Engineer: Which surface of the target does this antibody Fv cover?

Analyst: The target is an HPr family phosphocarrier protein from Enterobacteriaceae, and the Fv covers the edge of its sheet, a neighbouring helix and a loop. All structures and outcomes here are model predictions, not experimental results.

Engineer: The target sequence is: MPTQISYTQDIILPNEHGLHARPATALVKLIKTFTSEIMISNLNGSGDNVNGRSMMKVVALGVKKGHCMRFTATGEDAQQAIETIAKEIENGLGE

The starting design is: VH: QVQLQESGPGLVKPSETLSLTCAVSGHPIDSRHLWGWIRQPPGRGLEWIGSIIPGEPSSTNPSLKSRATISVDTSKNQFSLKLNSVTAADTAVYYCARDGGRGFFFEYWGQGTLVTVSS VL: DIQLTQSPSFLSASVGDRVTIICRASQGFYNNLAWYQQKPGKAPKLLIYAVSYLQSGVPSRFSGSGSGTEFTLTISSLQPEDFATYYCQQHYLNLLTFGQGTKVEIK

Co-folded model of the target and the binder:
Amino acid sequence: MPTQISYTQDIILPNEHGLHARPATALVKLIKTFTSEIMISNLNGSGDNVNGRSMMKVVALGVKKGHCMRFTATGEDAQQAIETIAKEIENGLGE
Amino acid sequence: QVQLQESGPGLVKPSETLSLTCAVSGHPIDSRHLWGWIRQPPGRGLEWIGSIIPGEPSSTNPSLKSRATISVDTSKNQFSLKLNSVTAADTAVYYCARDGGRGFFFEYWGQGTLVTVSS
Amino acid sequence: DIQLTQSPSFLSASVGDRVTIICRASQGFYNNLAWYQQKPGKAPKLLIYAVSYLQSGVPSRFSGSGSGTEFTLTISSLQPEDFATYYCQQHYLNLLTFGQGTKVEIK
Repeated sequence: MPTQISYTQDIILPNEHGLHARPATALVKLIKTFTSEIMISNLNGSGDNVNGRSMMKVVALGVKKGHCMRFTATGEDAQQAIETIAKEIENGLGE
Repeated sequence: QVQLQESGPGLVKPSETLSLTCAVSGHPIDSRHLWGWIRQPPGRGLEWIGSIIPGEPSSTNPSLKSRATISVDTSKNQFSLKLNSVTAADTAVYYCARDGGRGFFFEYWGQGTLVTVSS
Repeated sequence: DIQLTQSPSFLSASVGDRVTIICRASQGFYNNLAWYQQKPGKAPKLLIYAVSYLQSGVPSRFSGSGSGTEFTLTISSLQPEDFATYYCQQHYLNLLTFGQGTKVEIK
């Protein structure tokens, strides 16, 4: 099987109250607009990768202000996905 | 507490392969951290060679991509650099490094080892 | 590819001076820029990560700021131990890039 293109980007969450349900919804909704597989881990937590399309698992990461998330995107739109996600997180995901 | 130390030949002939190993102590090589190689030609600036997160494909500087290979040996707690087809331009101090767990920023560095490419 | 250009490449300053070093990226990205200090014969030392976060153990006279394509390292009151070469570094996707360095020497 040919290796798909994969990009990894570490992104610090700026949100004062962490990645609670409202910004988490914004993030998962954004991820769903891309075709790439997007995995997320909290480097300040367990470090386990979760599917970015799963609202339950994303909230369970327990991401707080200043925590570093590692995003890994695989697929044809992986670069655009990472760039867009990074910009939206920097802007606070609607907060 | 984590310590990194580079080892390998200090002299390599042109057209041969430069091989370096970074021995890691005080912390296991794991997938939570970025493990990297950086070099510095004498009197010049820092140049990123490449990095690896264990279990994922390595990434290398596009200017070196065809020549640089990074590998991990978790049983020995070491990671390695191979640079093929070297020339005098590859003469540099070579550093291994690990991030601090807060992004791709290198917090821990080896002391560096000079590799000279000469006949 | 992202290219990082530092300004100035060299500066001469006195103890107590306010020193400002600029790093310009060829394209904008978010909060993934770091600053390192390097003294001769030594490995680089991380000073600032993610634009403005001070690394543990680094004196508070060091600060970082910036966004988009322009970032600044400031030393509010230069000390004798601060004469060194400073590098910025950016992470963009799977690639890391260093600036060419800024050497700070005593006047």

Numbering is sequential along each chain. Binder residues are marked HC or LC, for heavy or light chain, and unmarked residues are the target's. Each mutant builds on the incumbent, the best design so far. How does HC G55N + HC F104Y + LC H91D fare?

Analyst: HC Gly55 has no stable contact, HC Phe104 rests on Asp10, and LC His91 packs against Gln9 and hydrogen-bonds to it. The mutant scores far below the incumbent. It has no reliable pose, so the contacts cannot identify a cause.

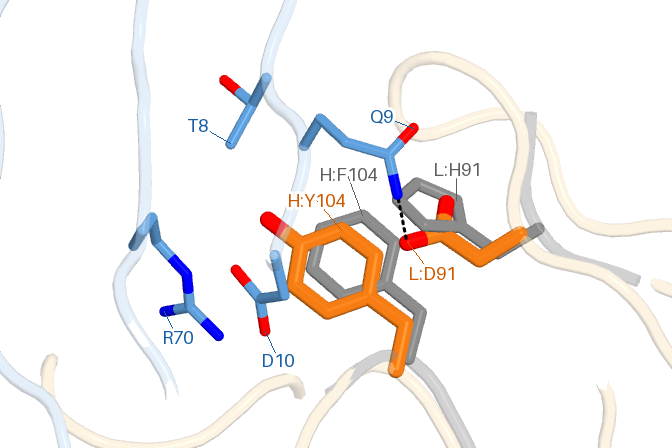
HC F104Y and LC H91D near Gln9, Asp10 and Arg70, with old side chains gray, new ones orange and target residues blue. The close-ups each come from a single predicted structure, whose polar contacts are dashed; some don't hold up in repeat predictions, and the text doesn't count them.

Engineer: What about HC R32F + HC G103H + LC L93I + LC N94K?

Analyst: HC Arg32 hydrogen-bonds to the backbone of Leu43, Gly45 and Ser46, while HC Gly103 grazes Asp10 and Cys68. LC Leu93 nestles against Tyr7, Gln79 and Ile82, its backbone bonding to Gln9. LC Asn94 bonds to the backbone of Ser6 and Thr8 and lies against Tyr7. The predicted effect is strongly negative. The placement becomes uncertain, perhaps because anchors on both chains change together.

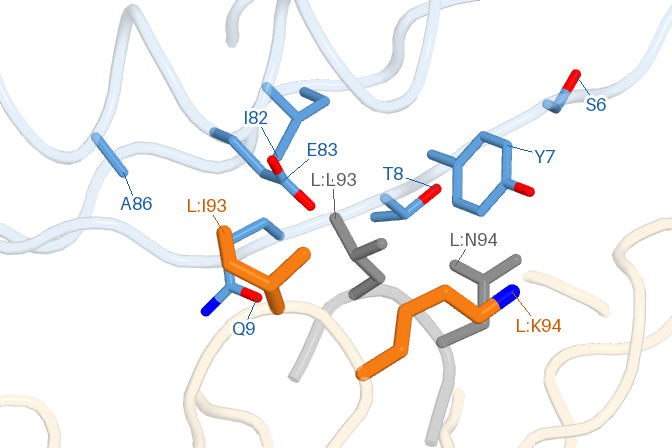
LC L93I and LC N94K beside Ser6, Tyr7, Thr8 and Ile82.

Engineer: And HC G101S + HC G103Y + LC Y30W + LC N32I?

Analyst: HC Gly101 brushes Leu43 and Cys68, HC Gly103 brushes Asp10 and Cys68, and LC Asn32 just reaches Gln9. LC Tyr30 lies on Ile11, Ala86 and Glu90. This comes out far behind in the prediction, without a dependable pose. Every replacement adds bulk, so crowding is plausible.

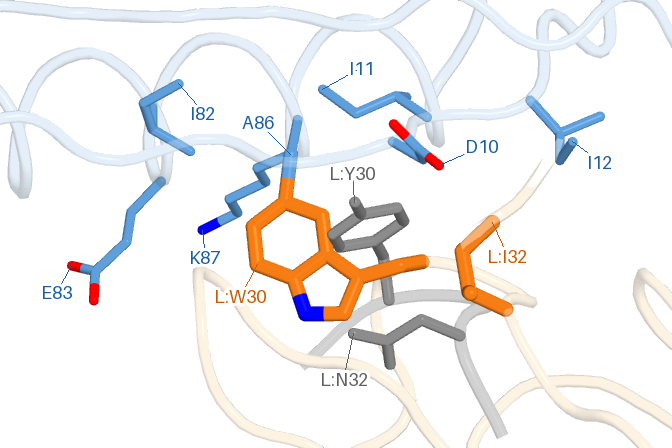
LC Y30W and LC N32I near Asp10, Ile11 and Ala86.

Engineer: What does HC R32G do alone?

Analyst: It removes the side chain that bonds to the Leu43, Gly45 and Ser46 backbone. The mutant underperforms in silico, and its pose is unresolved. Arginine can donate hydrogen bonds to several carbonyls at once, which probably helps hold this loop.

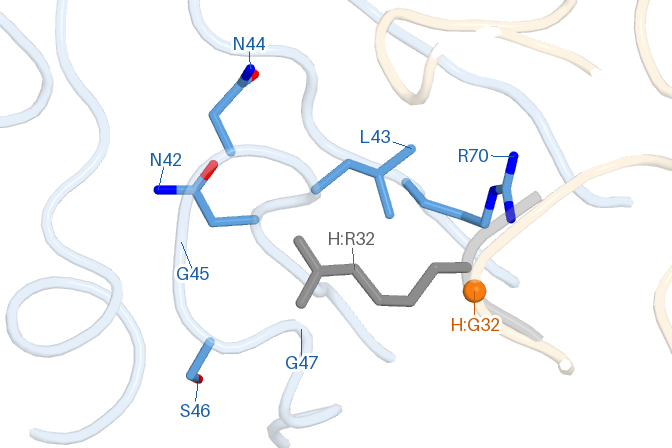
HC R32G beside Leu43, Gly45 and Ser46.

Engineer: How about HC R102G + LC Y30I + LC Y53E + LC L93W?

Analyst: HC Arg102 skims Ile12 and Cys68, and LC Tyr53 skims Ile12. LC Tyr30 covers Ile11, Ala86 and Glu90, and LC Leu93 sits among Tyr7, Gln79 and Ile82. The mutant falls far below the incumbent, with no trustworthy pose. Tryptophan may overfill the leucine's site, though the other mutations could equally be responsible.

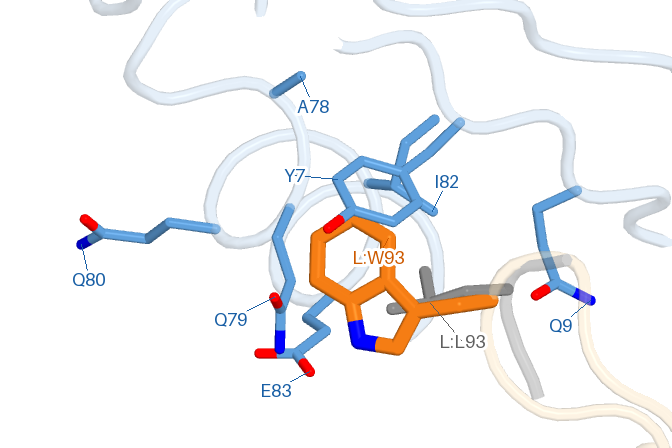
LC L93W overlaid on the earlier design's pose, near Tyr7, Gln79 and Ile82.

Engineer: What happens with HC R32T?

Analyst: Again the arginine holding the Leu43, Gly45 and Ser46 backbone is replaced. The predicted effect is negative. HC Thr32 only grazes Leu43 and Arg70. Together with the glycine result, this suggests the position needs reach as well as hydrogen-bond donors.

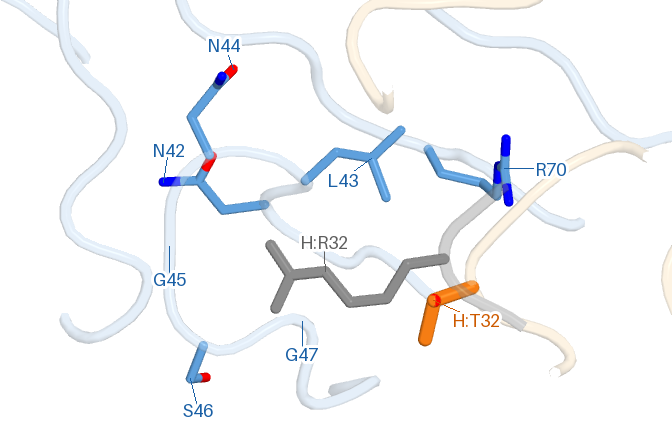
HC R32T near Leu43, Gly45, Ser46 and Arg70.

Engineer: And HC I53M + HC D99M + LC Y53L?

Analyst: HC Ile53 leans on Arg70, and HC Asp99 forms a salt bridge with it, despite lying near the like-charged Asp10. LC Tyr53 lightly touches Ile12. The mutant underperforms badly in silico and finds no settled pose. Changing two partners of Arg70 together may be costly.

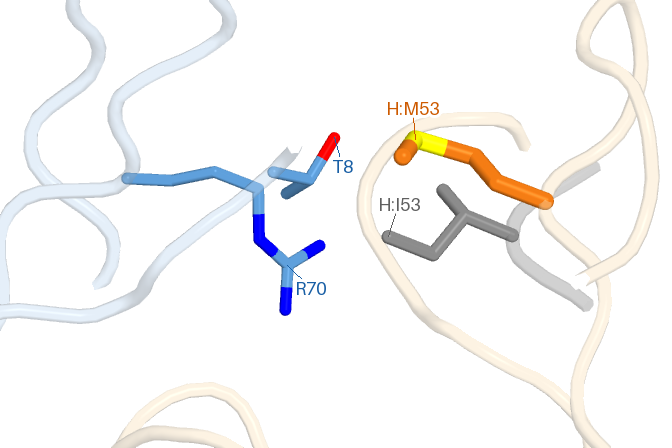
HC I53M beside Thr8 and Arg70.

Engineer: What about LC H91D by itself?

Analyst: The histidine packs against Gln9 and hydrogen-bonds to it. The prediction is about level, and the incumbent stays. LC Asp91 keeps a hydrogen bond to Gln9, although HC Asp99 loses its salt bridge and LC Asn94 loses its Tyr7 and Thr8 contacts. The ring seems dispensable, and this mutation alone does not explain the first mutant's decline.

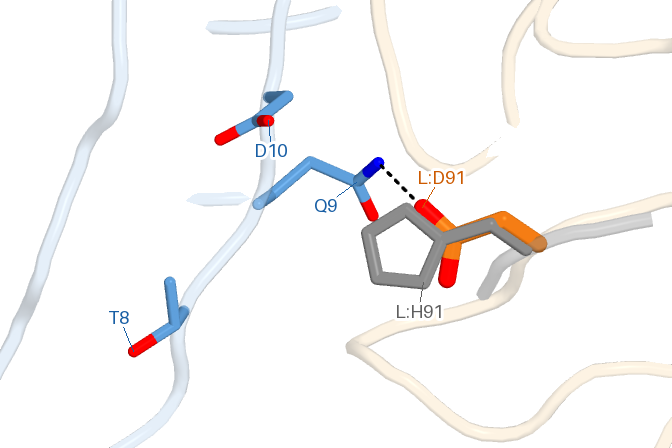
LC H91D beside Thr8, Gln9 and Asp10.

Engineer: How does HC F104L + LC Y30F + LC Y92D do?

Analyst: HC Phe104 rests on Asp10, LC Tyr30 on Ile11, Ala86 and Glu90, and LC Tyr92 hydrogen-bonds to Glu83. It comes out well behind in the prediction, with its placement uncertain. An aspartate facing Glu83 could be repelled, but that mutation is not isolated.

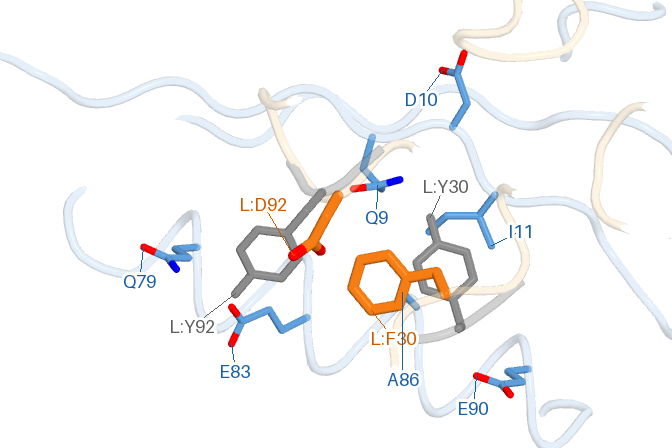
LC Y30F and LC Y92D near Glu83, Ala86 and Glu90.

Engineer: And LC Y30M + LC N32Y + LC H91M?

Analyst: LC Tyr30 spans Ile11, Ala86 and Glu90, while LC Asn32 grazes Gln9 and LC His91 bonds to it. This scores far below the incumbent. No reliable pose emerges to explain why, though methionine is a poor hydrogen-bond partner for Gln9.

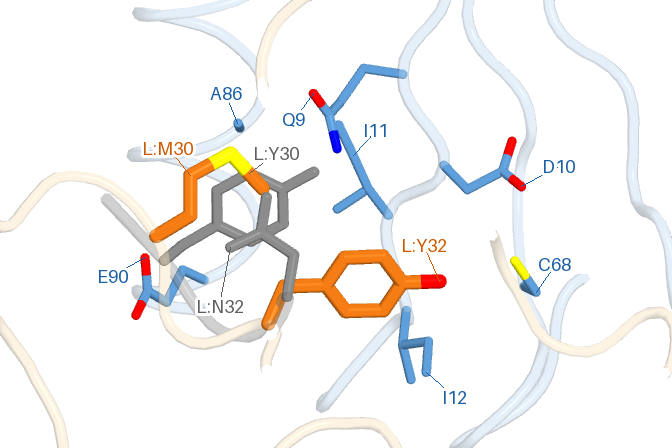
LC Y30M and LC N32Y near Gln9, Asp10, Ile11 and Ala86.

Engineer: What about HC L34T + HC F104R + LC Y30T + LC V51A?

Analyst: HC Leu34 and LC Val51 have no stable contacts. HC Phe104 sits on Asp10, and LC Tyr30 on Ile11, Ala86 and Glu90. The predicted effect is strongly positive, making this the incumbent.

HC Thr34 hydrogen-bonds to Arg70, and HC Arg104 forms a salt bridge with Asp10, though it also approaches the like-charged Arg70. LC Thr30 packs against Ala86, and LC Ala51 stays clear. Elsewhere, the HC Gly101 backbone bonds to Asn44, LC His91 engages Asp10, and LC Asn31 loses a bond to Glu90. Better polar pairing on the sheet may contribute, but the credit belongs to the set.

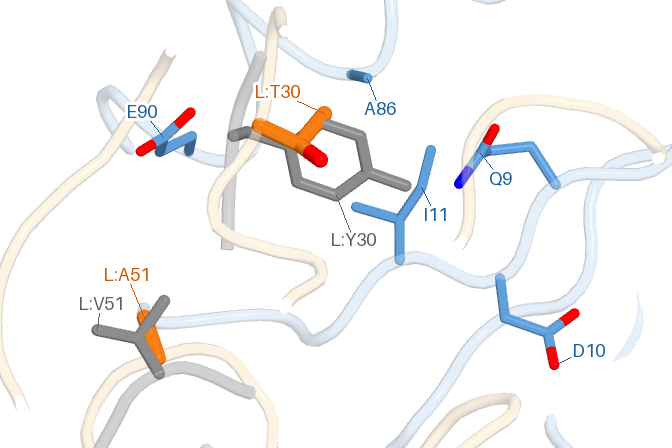
LC Y30T and LC V51A near Ile11, Ala86 and Glu90.

Engineer: How does LC N32V fare on that background?

Analyst: LC Asn32 now hydrogen-bonds to the Asp10 backbone. The mutant outperforms in silico and becomes the incumbent. LC Val32 only brushes Gln9, Asp10 and Ile11, so the contacts don't explain the gain. A compact nonpolar side chain may cost less to bury against this strand.

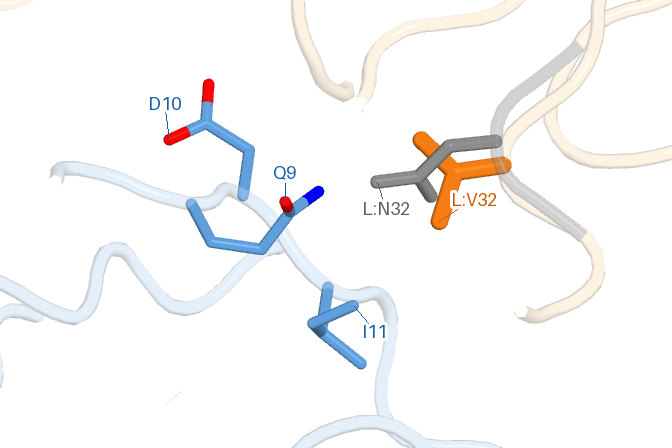
LC N32V beside Gln9, Asp10 and Ile11.

Engineer: And HC P28S?

Analyst: HC Pro28 has no lasting target contact. The predicted effect is neutral, so the proline stays. Serine makes no contact either, and although HC Arg32 stops packing against Ser46, the position seems to matter little.

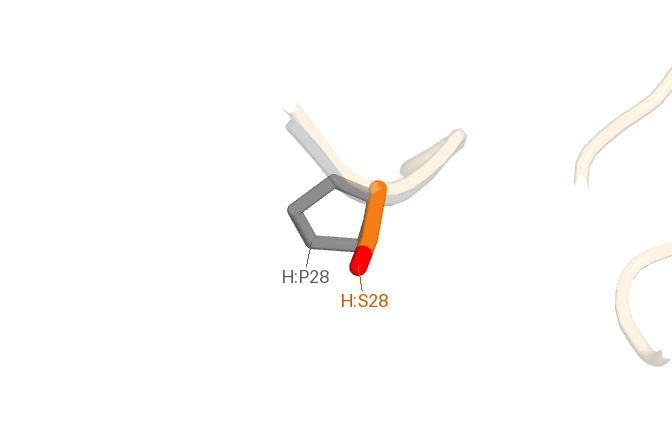
HC P28S, with no target residue near enough to draw.

Engineer: What about HC R104F + LC F29Y + LC T30Y + LC N31H?

Analyst: In the incumbent, HC Arg104 lies against Thr8, near Arg70. LC Phe29 covers Gln9, Glu83 and Ala86, and LC Thr30 covers Ala86 and Lys87. LC Asn31 rests on Glu90, its backbone bonding to it. The mutant comes out far behind in the prediction.

HC Phe104 packs against Asp10 and Arg70, with a backbone bond to Asp10, and LC Tyr30 meets Ala86 and Glu90. However, LC Tyr29 and LC His31 disengage, as do HC Ser31 from Arg70 and LC Tyr53 from Ile12. Three enlarged neighbours may fit poorly against the helix.

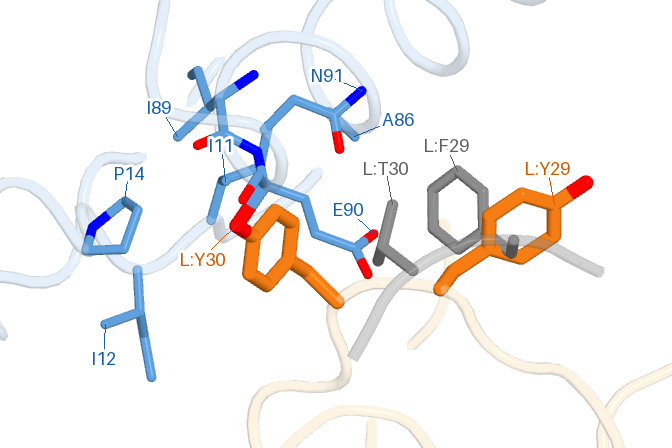
LC T30Y and LC F29Y near Ile11, Ala86 and Glu90.

Engineer: And HC G103M + LC L93Y + LC N94S?

Analyst: HC Gly103 skims Asp10 and Cys68. LC Leu93 holds Tyr7, Gln79, Ile82 and Gln9, and LC Asn94 holds Ser6, Tyr7 and Thr8. It scores far below the incumbent. The Fv adopts a different pose, in which none of the new residues keeps a stable contact. The original light-chain pair probably helps set the orientation, though the methionine could also interfere.

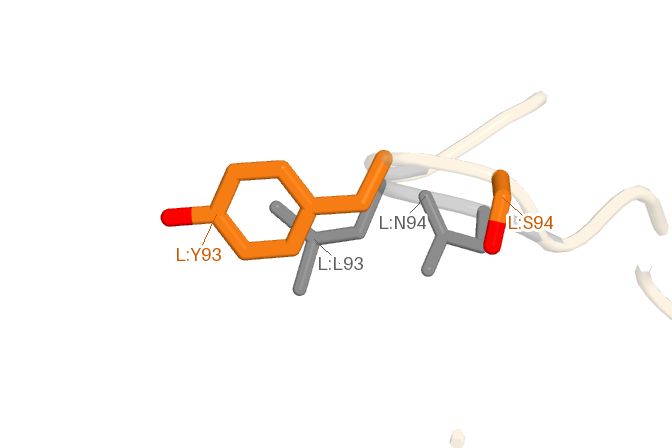
LC L93Y and LC N94S, with the old binder overlaid on the new pose and no target residue near enough to draw.

Engineer: What does HC G101E do?

Analyst: HC Gly101 bonds to Asn44 through its backbone. The predicted effect is sharply negative. HC Glu101 merely grazes Leu43. HC Arg104 gains a backbone bond to Asp10, but HC Ser31 loses Arg70, and HC Arg32 loses its Gly45 bond and Ser46 packing. Glycine's small size or flexibility probably lets the heavy chain approach this loop closely.

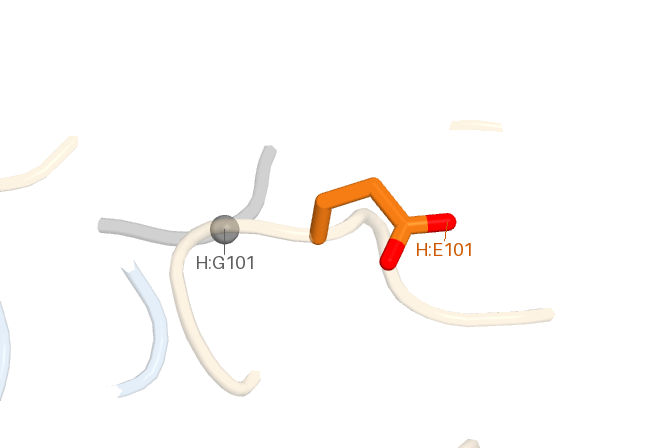
HC G101E, with no target residue near enough to draw.

Engineer: How about HC F105Y + LC F29I + LC H91T?

Analyst: HC Phe105 has no stable contact, LC Phe29 covers Gln9, Glu83 and Ala86, and LC His91 packs against Gln9 and Asp10, bonding to both. The mutant comes out ahead in the prediction and takes over as incumbent.

LC Thr91 bonds to Gln9 through its backbone, while HC Tyr105 and LC Ile29 make no lasting contact. HC Arg102 now packs against Asn44, but the bonds from LC Asn31 to Glu90 and LC Tyr92 to Glu83 disappear. The contacts offer no clear explanation, although smaller side chains may let the Fv settle better.

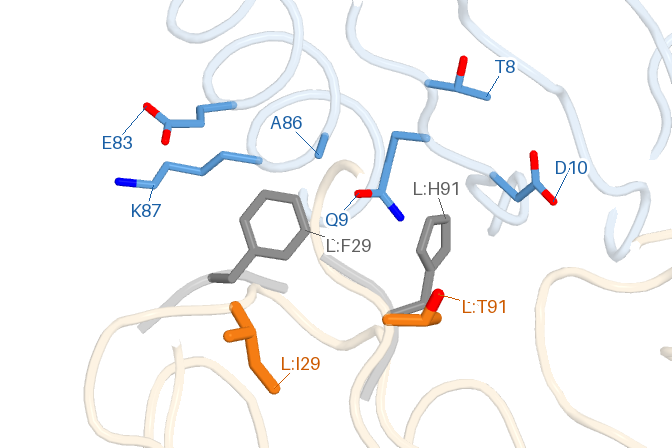
LC H91T and LC F29I near Gln9, Asp10, Glu83 and Ala86.

Engineer: And HC R32T + HC G101Y + LC Y49F + LC N94P?

Analyst: HC Arg32 grips Leu43, Gly45 and Ser46, and HC Gly101 bonds to Asn44. LC Tyr49, in the framework, rests on Ile12, and LC Asn94 holds Ser6, Tyr7 and Thr8. The mutant underperforms heavily in silico, with no credible pose. That fits the earlier single mutations at HC positions 32 and 101, and proline cannot donate the asparagine's hydrogen bonds.

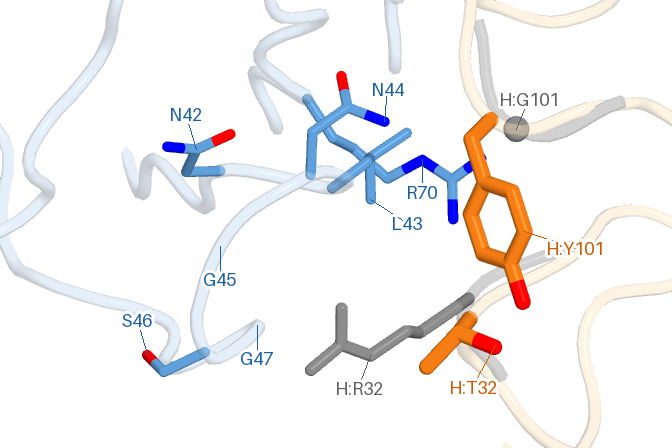
HC R32T and HC G101Y overlaid on the earlier design's pose, near Leu43, Asn44, Gly45 and Ser46.

Engineer: Which design is best overall?

Analyst: It carries HC L34T + HC F104R + HC F105Y + LC F29I + LC Y30T + LC N32V + LC V51A + LC H91T. It scores far above the start, with a confidently predicted interface.

Its sequence is: VH: QVQLQESGPGLVKPSETLSLTCAVSGHPIDSRHTWGWIRQPPGRGLEWIGSIIPGEPSSTNPSLKSRATISVDTSKNQFSLKLNSVTAADTAVYYCARDGGRGRYFEYWGQGTLVTVSS VL: DIQLTQSPSFLSASVGDRVTIICRASQGITNVLAWYQQKPGKAPKLLIYAASYLQSGVPSRFSGSGSGTEFTLTISSLQPEDFATYYCQQTYLNLLTFGQGTKVEIK

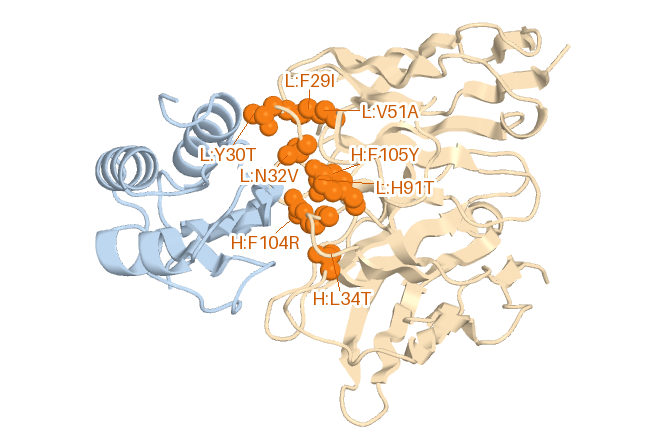
The whole final complex, with the target pale blue, the binder pale orange and side chains that differ from the start as orange spheres.

Engineer: What does this target want from a binder?

Analyst: At the target's loop, the predictions favor a long hydrogen-bond donor, HC Arg32, and a glycine at HC position 101. Both are supported by single mutations. Nearby, HC Arg102 reaches Asn44 and Gly66, while HC Ser31 and the hydrophobic HC Ile53 meet Arg70.

Along the sheet edge, they favor compact LC Val32, and the best design retains aliphatic LC Leu93 between strand and helix, with LC Asn94's amide bonding to the target backbone. LC Tyr49 and LC Tyr53 cover Ile12, LC Tyr92 and LC Asn31 lie on the helix, and LC Ser67 bonds to Glu90. Small LC Thr30 and LC Thr91 are favored only as parts of combinations, as is HC Arg104, whose salt bridge does not persist.

The predictions argue against shortening HC Arg32 or putting glutamate at HC position 101. Less certainly, they disfavor bulk at HC position 103 or LC position 93, and replacing several anchoring residues at once.